# Shaping a nanobody against a bacterial four-helix bundle

The starting design is a 114-residue nanobody that sits against a bacterial four-helix bundle protein, mainly through its three CDR loops.

Target: MEFVLDLYDITKTFPAEEKFVLIPQMRRSVISIPSNIAEGAGRKTKKEFANFLHVAQGSLSELDTQLQIALQLKYVDTDLCNKLNTTMERIDKILTGLIRNQRKDEQ

Starting nanobody: DVQLQESGGGLVQAGGSLRLSCAASGSLLDYLATGWWRQAPGKEREFVARIDILYGTKLADSVKGRFTISIDSAENTLALQMNRLKPEDTAVYYCFAEGLVKYWGQGTQVTVSS

A model of the two together, with the target as the first chain:
Amino acid sequence: MEFVLDLYDITKTFPAEEKFVLIPQMRRSVISIPSNIAEGAGRKTKKEFANFLHVAQGSLSELDTQLQIALQLKYVDTDLCNKLNTTMERIDKILTGLIRNQRKDEQ
Amino acid sequence: DVQLQESGGGLVQAGGSLRLSCAASGSLLDYLATGWWRQAPGKEREFVARIDILYGTKLADSVKGRFTISIDSAENTLALQMNRLKPEDTAVYYCFAEGLVKYWGQGTQVTVSS
Repeated sequence: MEFVLDLYDITKTFPAEEKFVLIPQMRRSVISIPSNIAEGAGRKTKKEFANFLHVAQGSLSELDTQLQIALQLKYVDTDLCNKLNTTMERIDKILTGLIRNQRKDEQ
Repeated sequence: DVQLQESGGGLVQAGGSLRLSCAASGSLLDYLATGWWRQAPGKEREFVARIDILYGTKLADSVKGRFTISIDSAENTLALQMNRLKPEDTAVYYCFAEGLVKYWGQGTQVTVSS
């Protein structure tokens, strides 16, 4: 909730020329993260859940690239980018750890 | 696999307060969510509160304004502060951590007398 809402609020400040390019791409990526976590949680097996977590991790990586583009274009400042990166790194660590634990449990 | 151990339960009069704690063998910050469920005698488990990495804090409607959930990262404990307790809050309280599966504690009894 907090992270997704923050991303939406930030993209509201982007220039109008991004209304159909960067803004919707970033919003799609950020929504895909909780959507895939929720979809995976509804599956019957740990393996299926981990597969959806891997997809969520891919969306997080895509968003990271889009955020770096926004920073280079000066749409976000360094302080805001660092705050978002800290949150994104924490989410990525959790997803990575859960995916790795599934592989260990299957052995 | 994380081991969870609840503490802080007990007998309290209506209107009183209790603080439950849940100690974890691993970092609570490494999970998608942590929180509390409860089960009254003869009833199914009922959601109480959770902290979710993406969605933040959620509380059941029946406890909003009375209960507060938090993580003490220094102590690696999940806490549930329960104020203005009612007899209807009488239940065994279970903490949980959600990874690929849910891990549960053994539960702690909370009894609220009139």

Numbering is sequential along each chain, with no antibody scheme. In CDR1, Leu32 rests on target Leu98. In CDR2, Ile53, Leu54 and Tyr55 cover target Ile33, Pro34, Ile91 and Ile94. In CDR3, Leu100 and Val101 lie by target Lys46. Every structure and effect on binding here is computed, not measured.

## Round 1

Binder Gly99 only grazes target Phe49 and Leu98. What does tyrosine do in its place?

The variant is a poorer predicted binder and is dropped. It has no reliable pose, perhaps because the ring does not fit this setting.

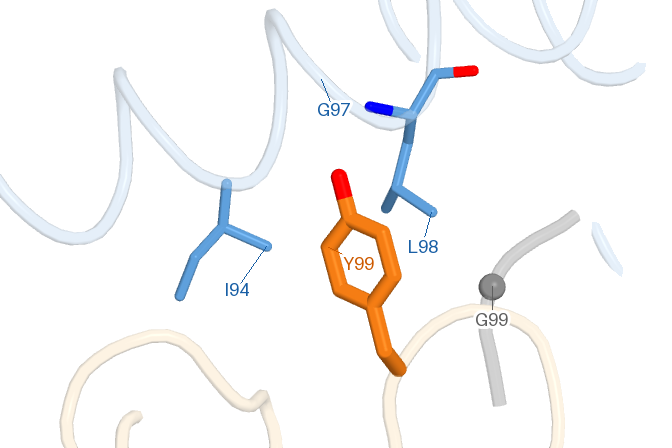
Tyrosine in place of Gly99 near target Ile94, Gly97 and Leu98, with the old side chain gray, the new orange and the target's residues blue. Dashes in these pictures mark polar contacts in a single prediction; the text follows the consensus of the predictions, so the two can differ.

## Round 2

Binder Tyr55 rests on target Pro34, and Leu100 on target Lys46, Phe49, Ala50, Leu98 and Gln102. What follows from asparagine in place of Tyr55 and tyrosine in place of Leu100?

The pair is computed to be unfavorable. No dependable pose emerges, and either lost cover on the proline or crowding at 100 could be responsible.

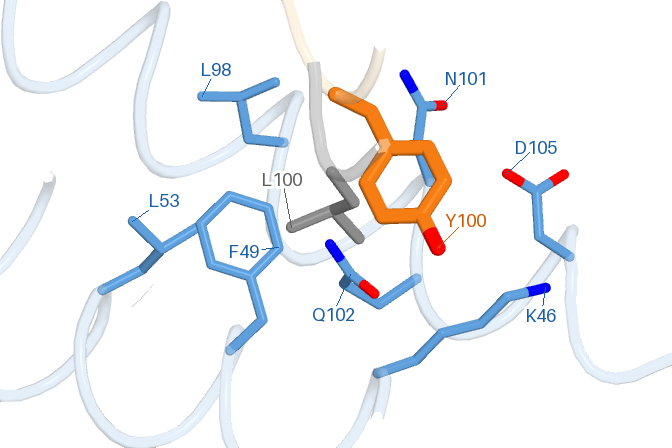
Tyrosine in place of Leu100, near target Lys46, Phe49, Leu98 and Gln102.

## Round 3

Binder Leu32 lies against target Leu98, which Gly99 brushes. How does the design fare with asparagine in place of Leu32 and serine in place of Gly99?

It is less likely to bind, by the model, and its placement is uncertain. Polar groups may suit this greasy surface poorly, though the swaps cannot be separated.

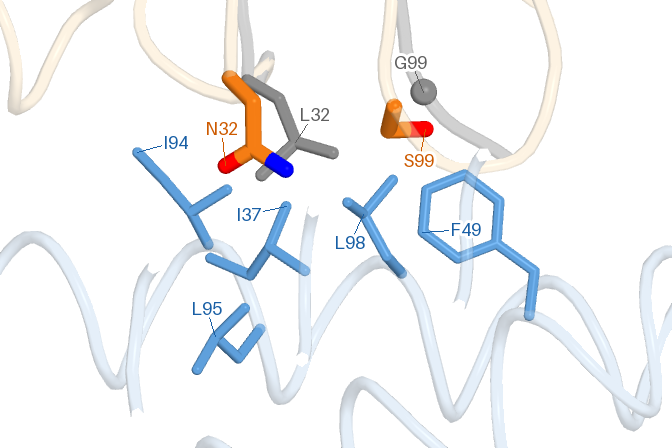
Asparagine at 32 and serine at 99, overlaid on the earlier pose near target Ile37, Phe49 and Leu98.

## Round 4

Binder Leu54 nestles among target Ile33, Pro34 and Ile91. What happens with lysine in its place?

This variant is expected to be a weaker binder. It finds no clear pose, plausibly because burying a charge among nonpolar residues is costly.

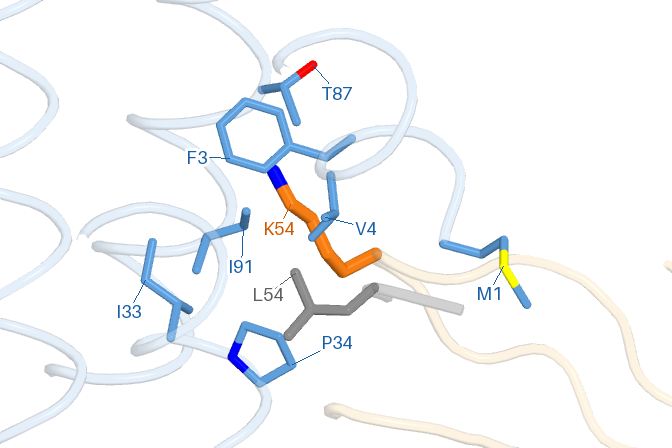
Lysine in place of Leu54, overlaid on the earlier pose near target Ile33, Pro34 and Ile91.

## Round 5

Binder Gly99 skims target Phe49 and Leu98, while Val101 leans on target Lys46. What about isoleucine in place of Gly99 and threonine in place of Val101?

The result is a poorer predicted binder, so the starting design remains the best so far. With no trustworthy pose, the contacts offer no explanation.

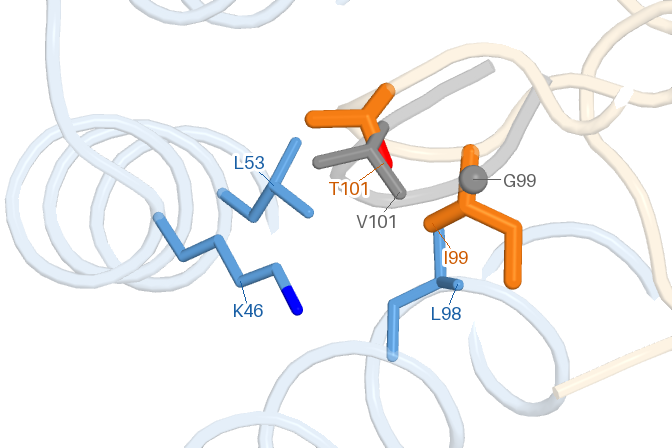
Isoleucine at 99 and threonine at 101, overlaid on the earlier pose near target Lys46 and Leu98.

## Round 6

Binder Ile53 touches target Ile91 and Ile94, and Leu54 touches target Ile33, Pro34 and Ile91. What comes of valine in place of Ile53 and phenylalanine in place of Leu54?

The pair is computed to be favorable, and both swaps carry forward. Val53 keeps the old contacts and adds target Arg90. Phe54 adds target Val4 and Ile37, and its backbone hydrogen-bonds to that of target Phe3 and Val4. Binder Leu29 gains packing and a backbone hydrogen bond with target Arg90, Leu32 reaches target Ile94, and Leu100 leaves target Lys46. The ring may fill the hydrophobic patch more fully, but this round cannot divide the credit.

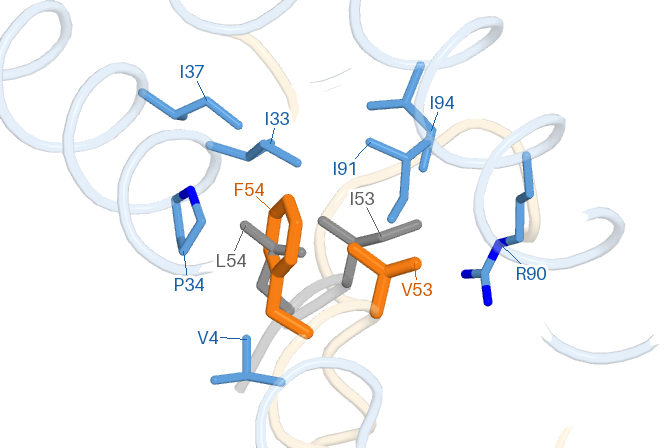
Valine at 53 and phenylalanine at 54, near target Val4, Ile33, Pro34, Ile37, Ile91 and Ile94.

## Round 7

Binder Asp30 forms a salt bridge with target Lys93, and Val53 meets target Arg90, Ile91 and Ile94. What is the effect of histidine in place of Asp30 and lysine in place of Val53?

The variant is far less likely to bind, by the model, and has no settled pose. Losing the salt bridge and bringing a positive charge beside the arginine could both contribute.

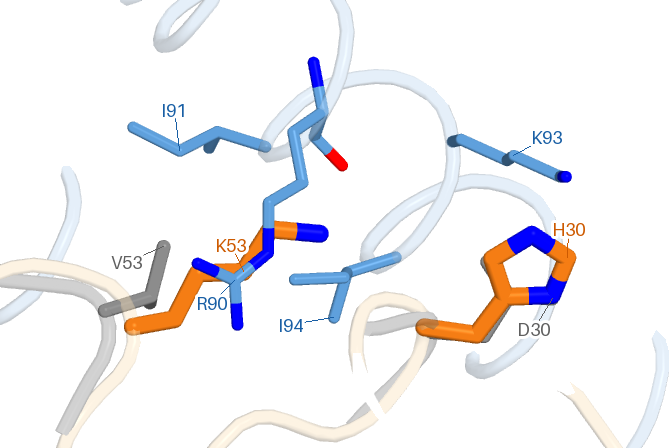
Histidine at 30 and lysine at 53, overlaid on the earlier pose near target Arg90, Ile91, Lys93 and Ile94.

## Round 8

Binder Asp30 still pairs with target Lys93. What does lysine in place of Asp30 do alone?

It gives a poorer predicted binder. Lys30 merely brushes target Ile94, and the salt bridge is gone. Binder Tyr31 gains a backbone hydrogen bond to target Arg90, but that apparently does not offset trading attraction for like charges.

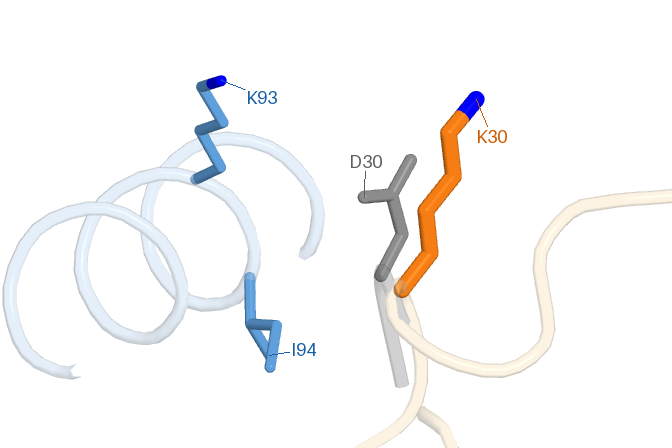
Lysine in place of Asp30, near target Lys93 and Ile94.

## Round 9

Binder Leu32 now lies against target Ile37, Ile94 and Leu98. How does serine behave in its place?

The design is expected to be a much weaker binder, and no reliable pose remains. Serine probably leaves these three hydrophobic residues uncovered, consistent with round 3, which also put a polar residue here.

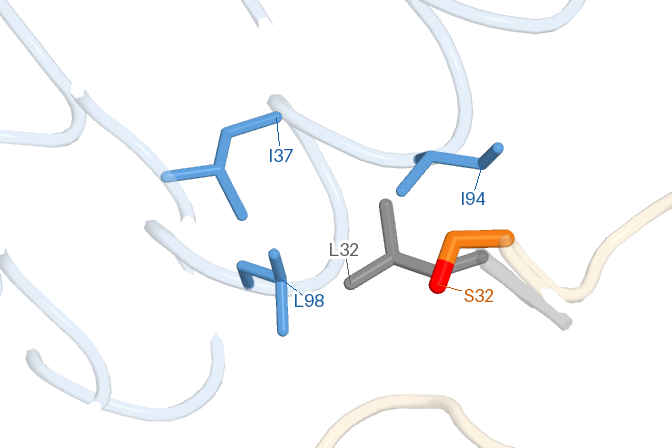
Serine in place of Leu32, near target Ile37, Ile94 and Leu98.

## Round 10

Binder Phe54 sits among target Val4, Ile33, Pro34, Ile37 and Ile91, while Tyr55 covers target Val4 and Pro34. What follows from glutamate in place of Phe54 and arginine in place of Tyr55?

Together they are computed to be strongly unfavorable. The model cannot place the variant with confidence, likely because two charges replace two rings on a nonpolar surface.

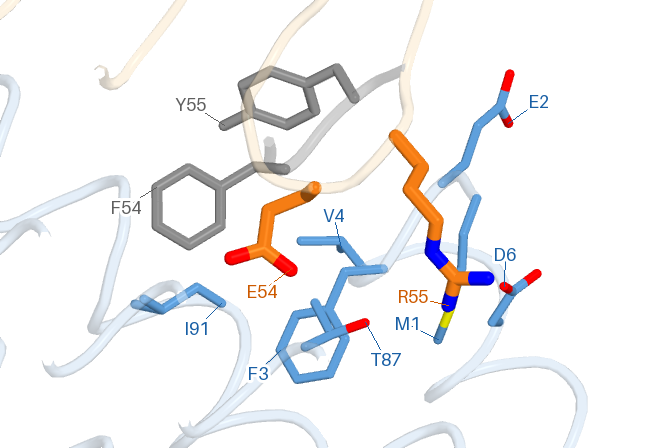
Glutamate at 54 and arginine at 55, overlaid on the earlier pose near target Phe3, Val4 and Ile91.

## Round 11

In the best design so far, binder Gly99 just grazes target Leu98. What does tyrosine in its place do in this setting?

Again the variant is a poorer predicted binder. Tyr99 does press against target Leu98, but Val53 loses target Ile94 and Leu100 loses target Gln102. The new contact seems to come at the expense of the fit elsewhere.

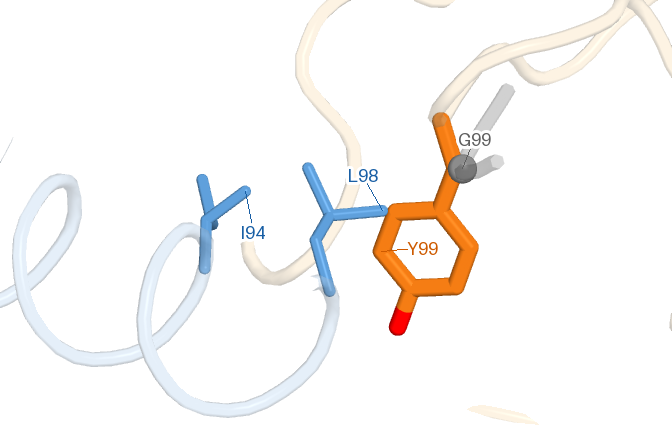
Tyrosine in place of Gly99, near target Ile94 and Leu98.

## Round 12

Binder Tyr31 makes light contact with target Arg90 and Ile94. What happens with serine in its place?

The variant is much less likely to bind, by the model, and its pose is uncertain. Such faint contacts do not explain so large an effect; the ring may help hold CDR1 in shape.

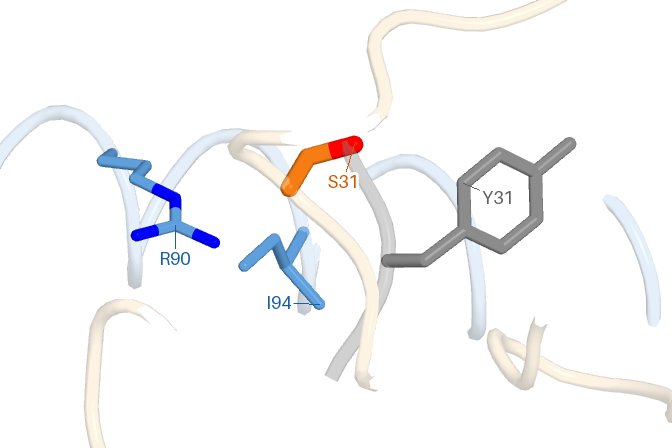
Serine in place of Tyr31, overlaid on the earlier pose near target Arg90 and Ile94.

## Round 13

Binder Leu100 rests on target Phe49, Leu98 and Gln102. How does the design fare with serine in its place?

It is a better predicted binder, and Ser100 carries forward. Serine only lightly touches those three residues and target Asn101, so the contacts do not account for the gain. A small polar side chain may fit more easily beside the target's two amides.

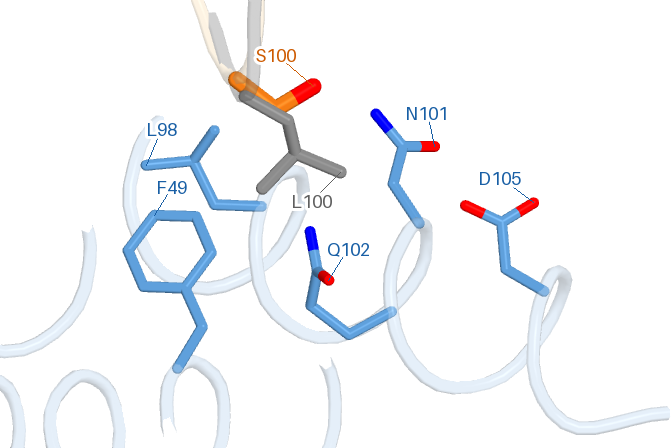
Serine in place of Leu100, near target Phe49, Leu98, Asn101 and Gln102.

## Round 14

Binder Leu28 skims target Arg90, and Tyr55 covers target Val4 and Pro34. What comes of phenylalanine in place of Leu28 and asparagine in place of Tyr55?

This version is expected to be a far weaker binder. Phe28 makes no consistent target contact, and Asn55 only brushes target Met1 and Glu2. Uncovering the valine and proline is a plausible cause, though neither swap is isolated.

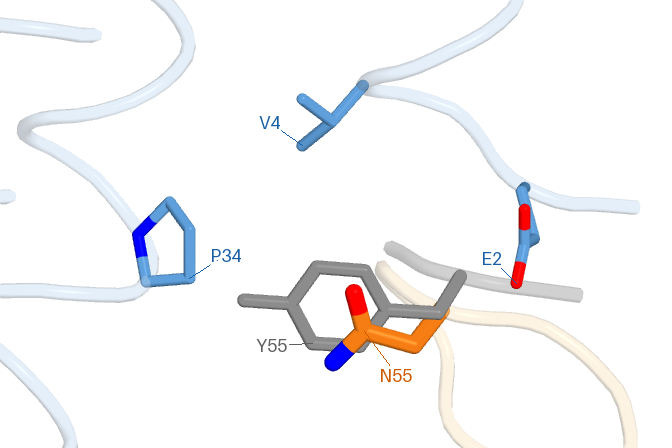
Asparagine in place of Tyr55, near target Glu2, Val4 and Pro34.

## Round 15

Binder Phe54 touches five hydrophobic target residues and bonds to the backbone of target Phe3 and Val4. What does the original leucine do in its place?

The swap is computed to be strongly unfavorable, leaving no dependable pose. Since Val53 stays, this isolates the ring's importance in the current design. Greasiness alone seems insufficient; size and shape probably matter too.

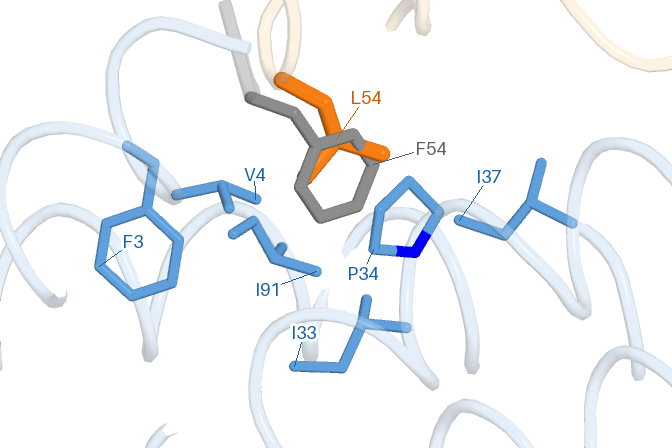
Leucine in place of Phe54, near target Val4, Ile33, Pro34, Ile37 and Ile91.

## Round 16

Binder Phe54 and Tyr55 both meet target Val4 and Pro34, with Phe54 also reaching target Ile33, Ile37 and Ile91. What about tyrosine in place of Phe54 and phenylalanine in place of Tyr55?

The outcome is a much poorer predicted binder with no clear pose. A hydroxyl at 54 may be buried without a partner, or the one at 55 may be missed.

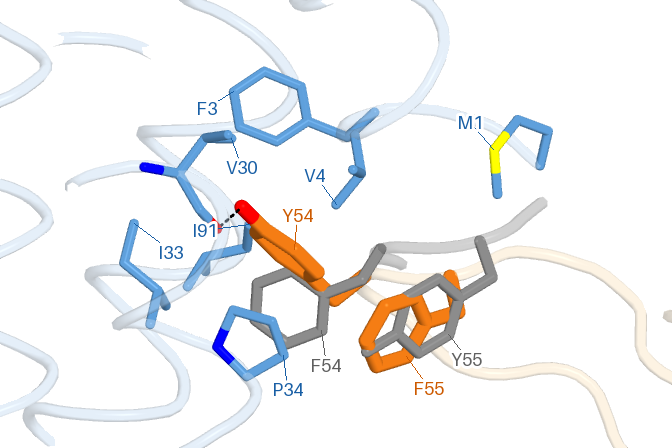
Tyrosine at 54 and phenylalanine at 55, near target Val4, Ile33, Pro34 and Ile91.

## Round 17

Binder Gly99, now next to Ser100, grazes target Leu98. What is the effect of glutamate in its place?

By the model, the variant is less likely to bind. Glu99 settles against target Leu98 and Ser100 against target Phe49, but the cost of holding a charge beside a leucine may outweigh the added contact.

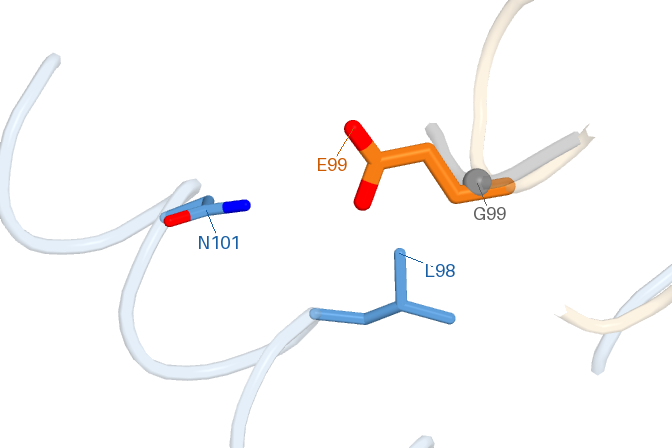
Glutamate in place of Gly99, near target Leu98 and Asn101.

## Round 18

Binder Tyr55 spans target Val4 and Pro34. How does methionine behave in its place?

The design is expected to be a weaker binder. Met55 keeps target Val4 but loses Pro34. Aromatic rings stack well on proline, which a flexible chain probably cannot match.

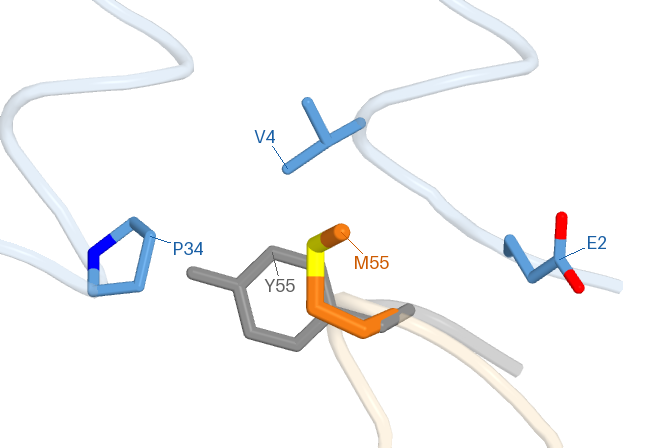
Methionine in place of Tyr55, near target Glu2, Val4 and Pro34.

## Round 19

Binder Gly99 still has only a glancing contact with target Leu98. What happens with phenylalanine in its place?

The variant is more likely to bind, by the model, and the swap is kept. Phe99 lies across target Gly97, Leu98 and Asn101, where the glycine plausibly leaves a flat spot on the helix for an uncharged ring. Tyrosine was tried only beside Leu100, so its different outcome could reflect either its hydroxyl or that bulkier neighbor.

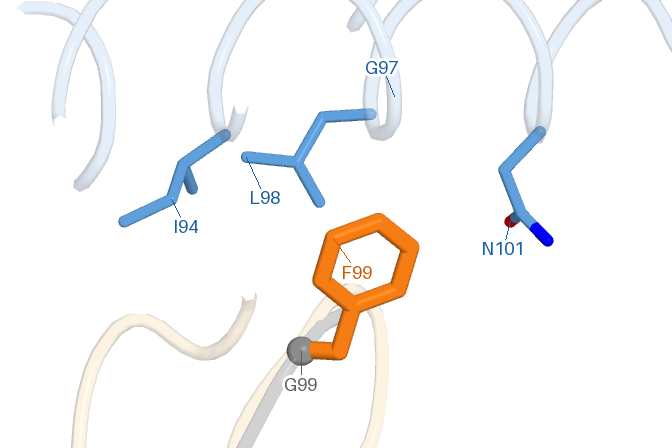
Phenylalanine in place of Gly99, near target Ile94, Gly97, Leu98 and Asn101.

## What this target wants

The best design overall carries Val53, Phe54, Phe99 and Ser100. It is a far better predicted binder than the start, with a confidently modelled interface.

Final nanobody: DVQLQESGGGLVQAGGSLRLSCAASGSLLDYLATGWWRQAPGKEREFVARIDVFYGTKLADSVKGRFTISIDSAENTLALQMNRLKPEDTAVYYCFAEFSVKYWGQGTQVTVSS

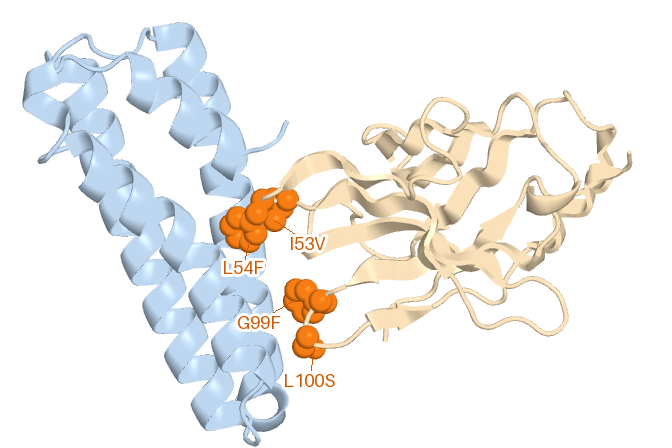
The final complex, with the target pale blue, the binder pale orange and the changed side chains as orange spheres.

The predictions favor a hydrophobic center. Binder position 54 wants phenylalanine, set among target Val4, Ile33, Pro34, Ile37 and Ile91, with its backbone bonded to target Phe3 and Val4. Tyr55 covers target Val4 and Pro34, and Leu32 bridges target Ile37, Ile94 and Leu98. Nonpolar Val53 fits against target Arg90, Ile91 and Ile94, though its own contribution was never isolated.

Around that center, the predictions favor keeping aspartate at 30, which can pair with target Lys93, and tyrosine at 31. The backbones of Leu29 and Tyr31 hydrogen-bond to target Arg90. In CDR3, they favor phenylalanine at 99 beside a small serine at 100, which hydrogen-bonds to target Asn101 in the final model.

The computed results argue against charges at 54 or 99, a positive charge at 30, serine at 31 or 32, and giving up the rings at 54 or 55. They also warn that extra contact does not always help, and that each swap must be judged alongside its neighbors.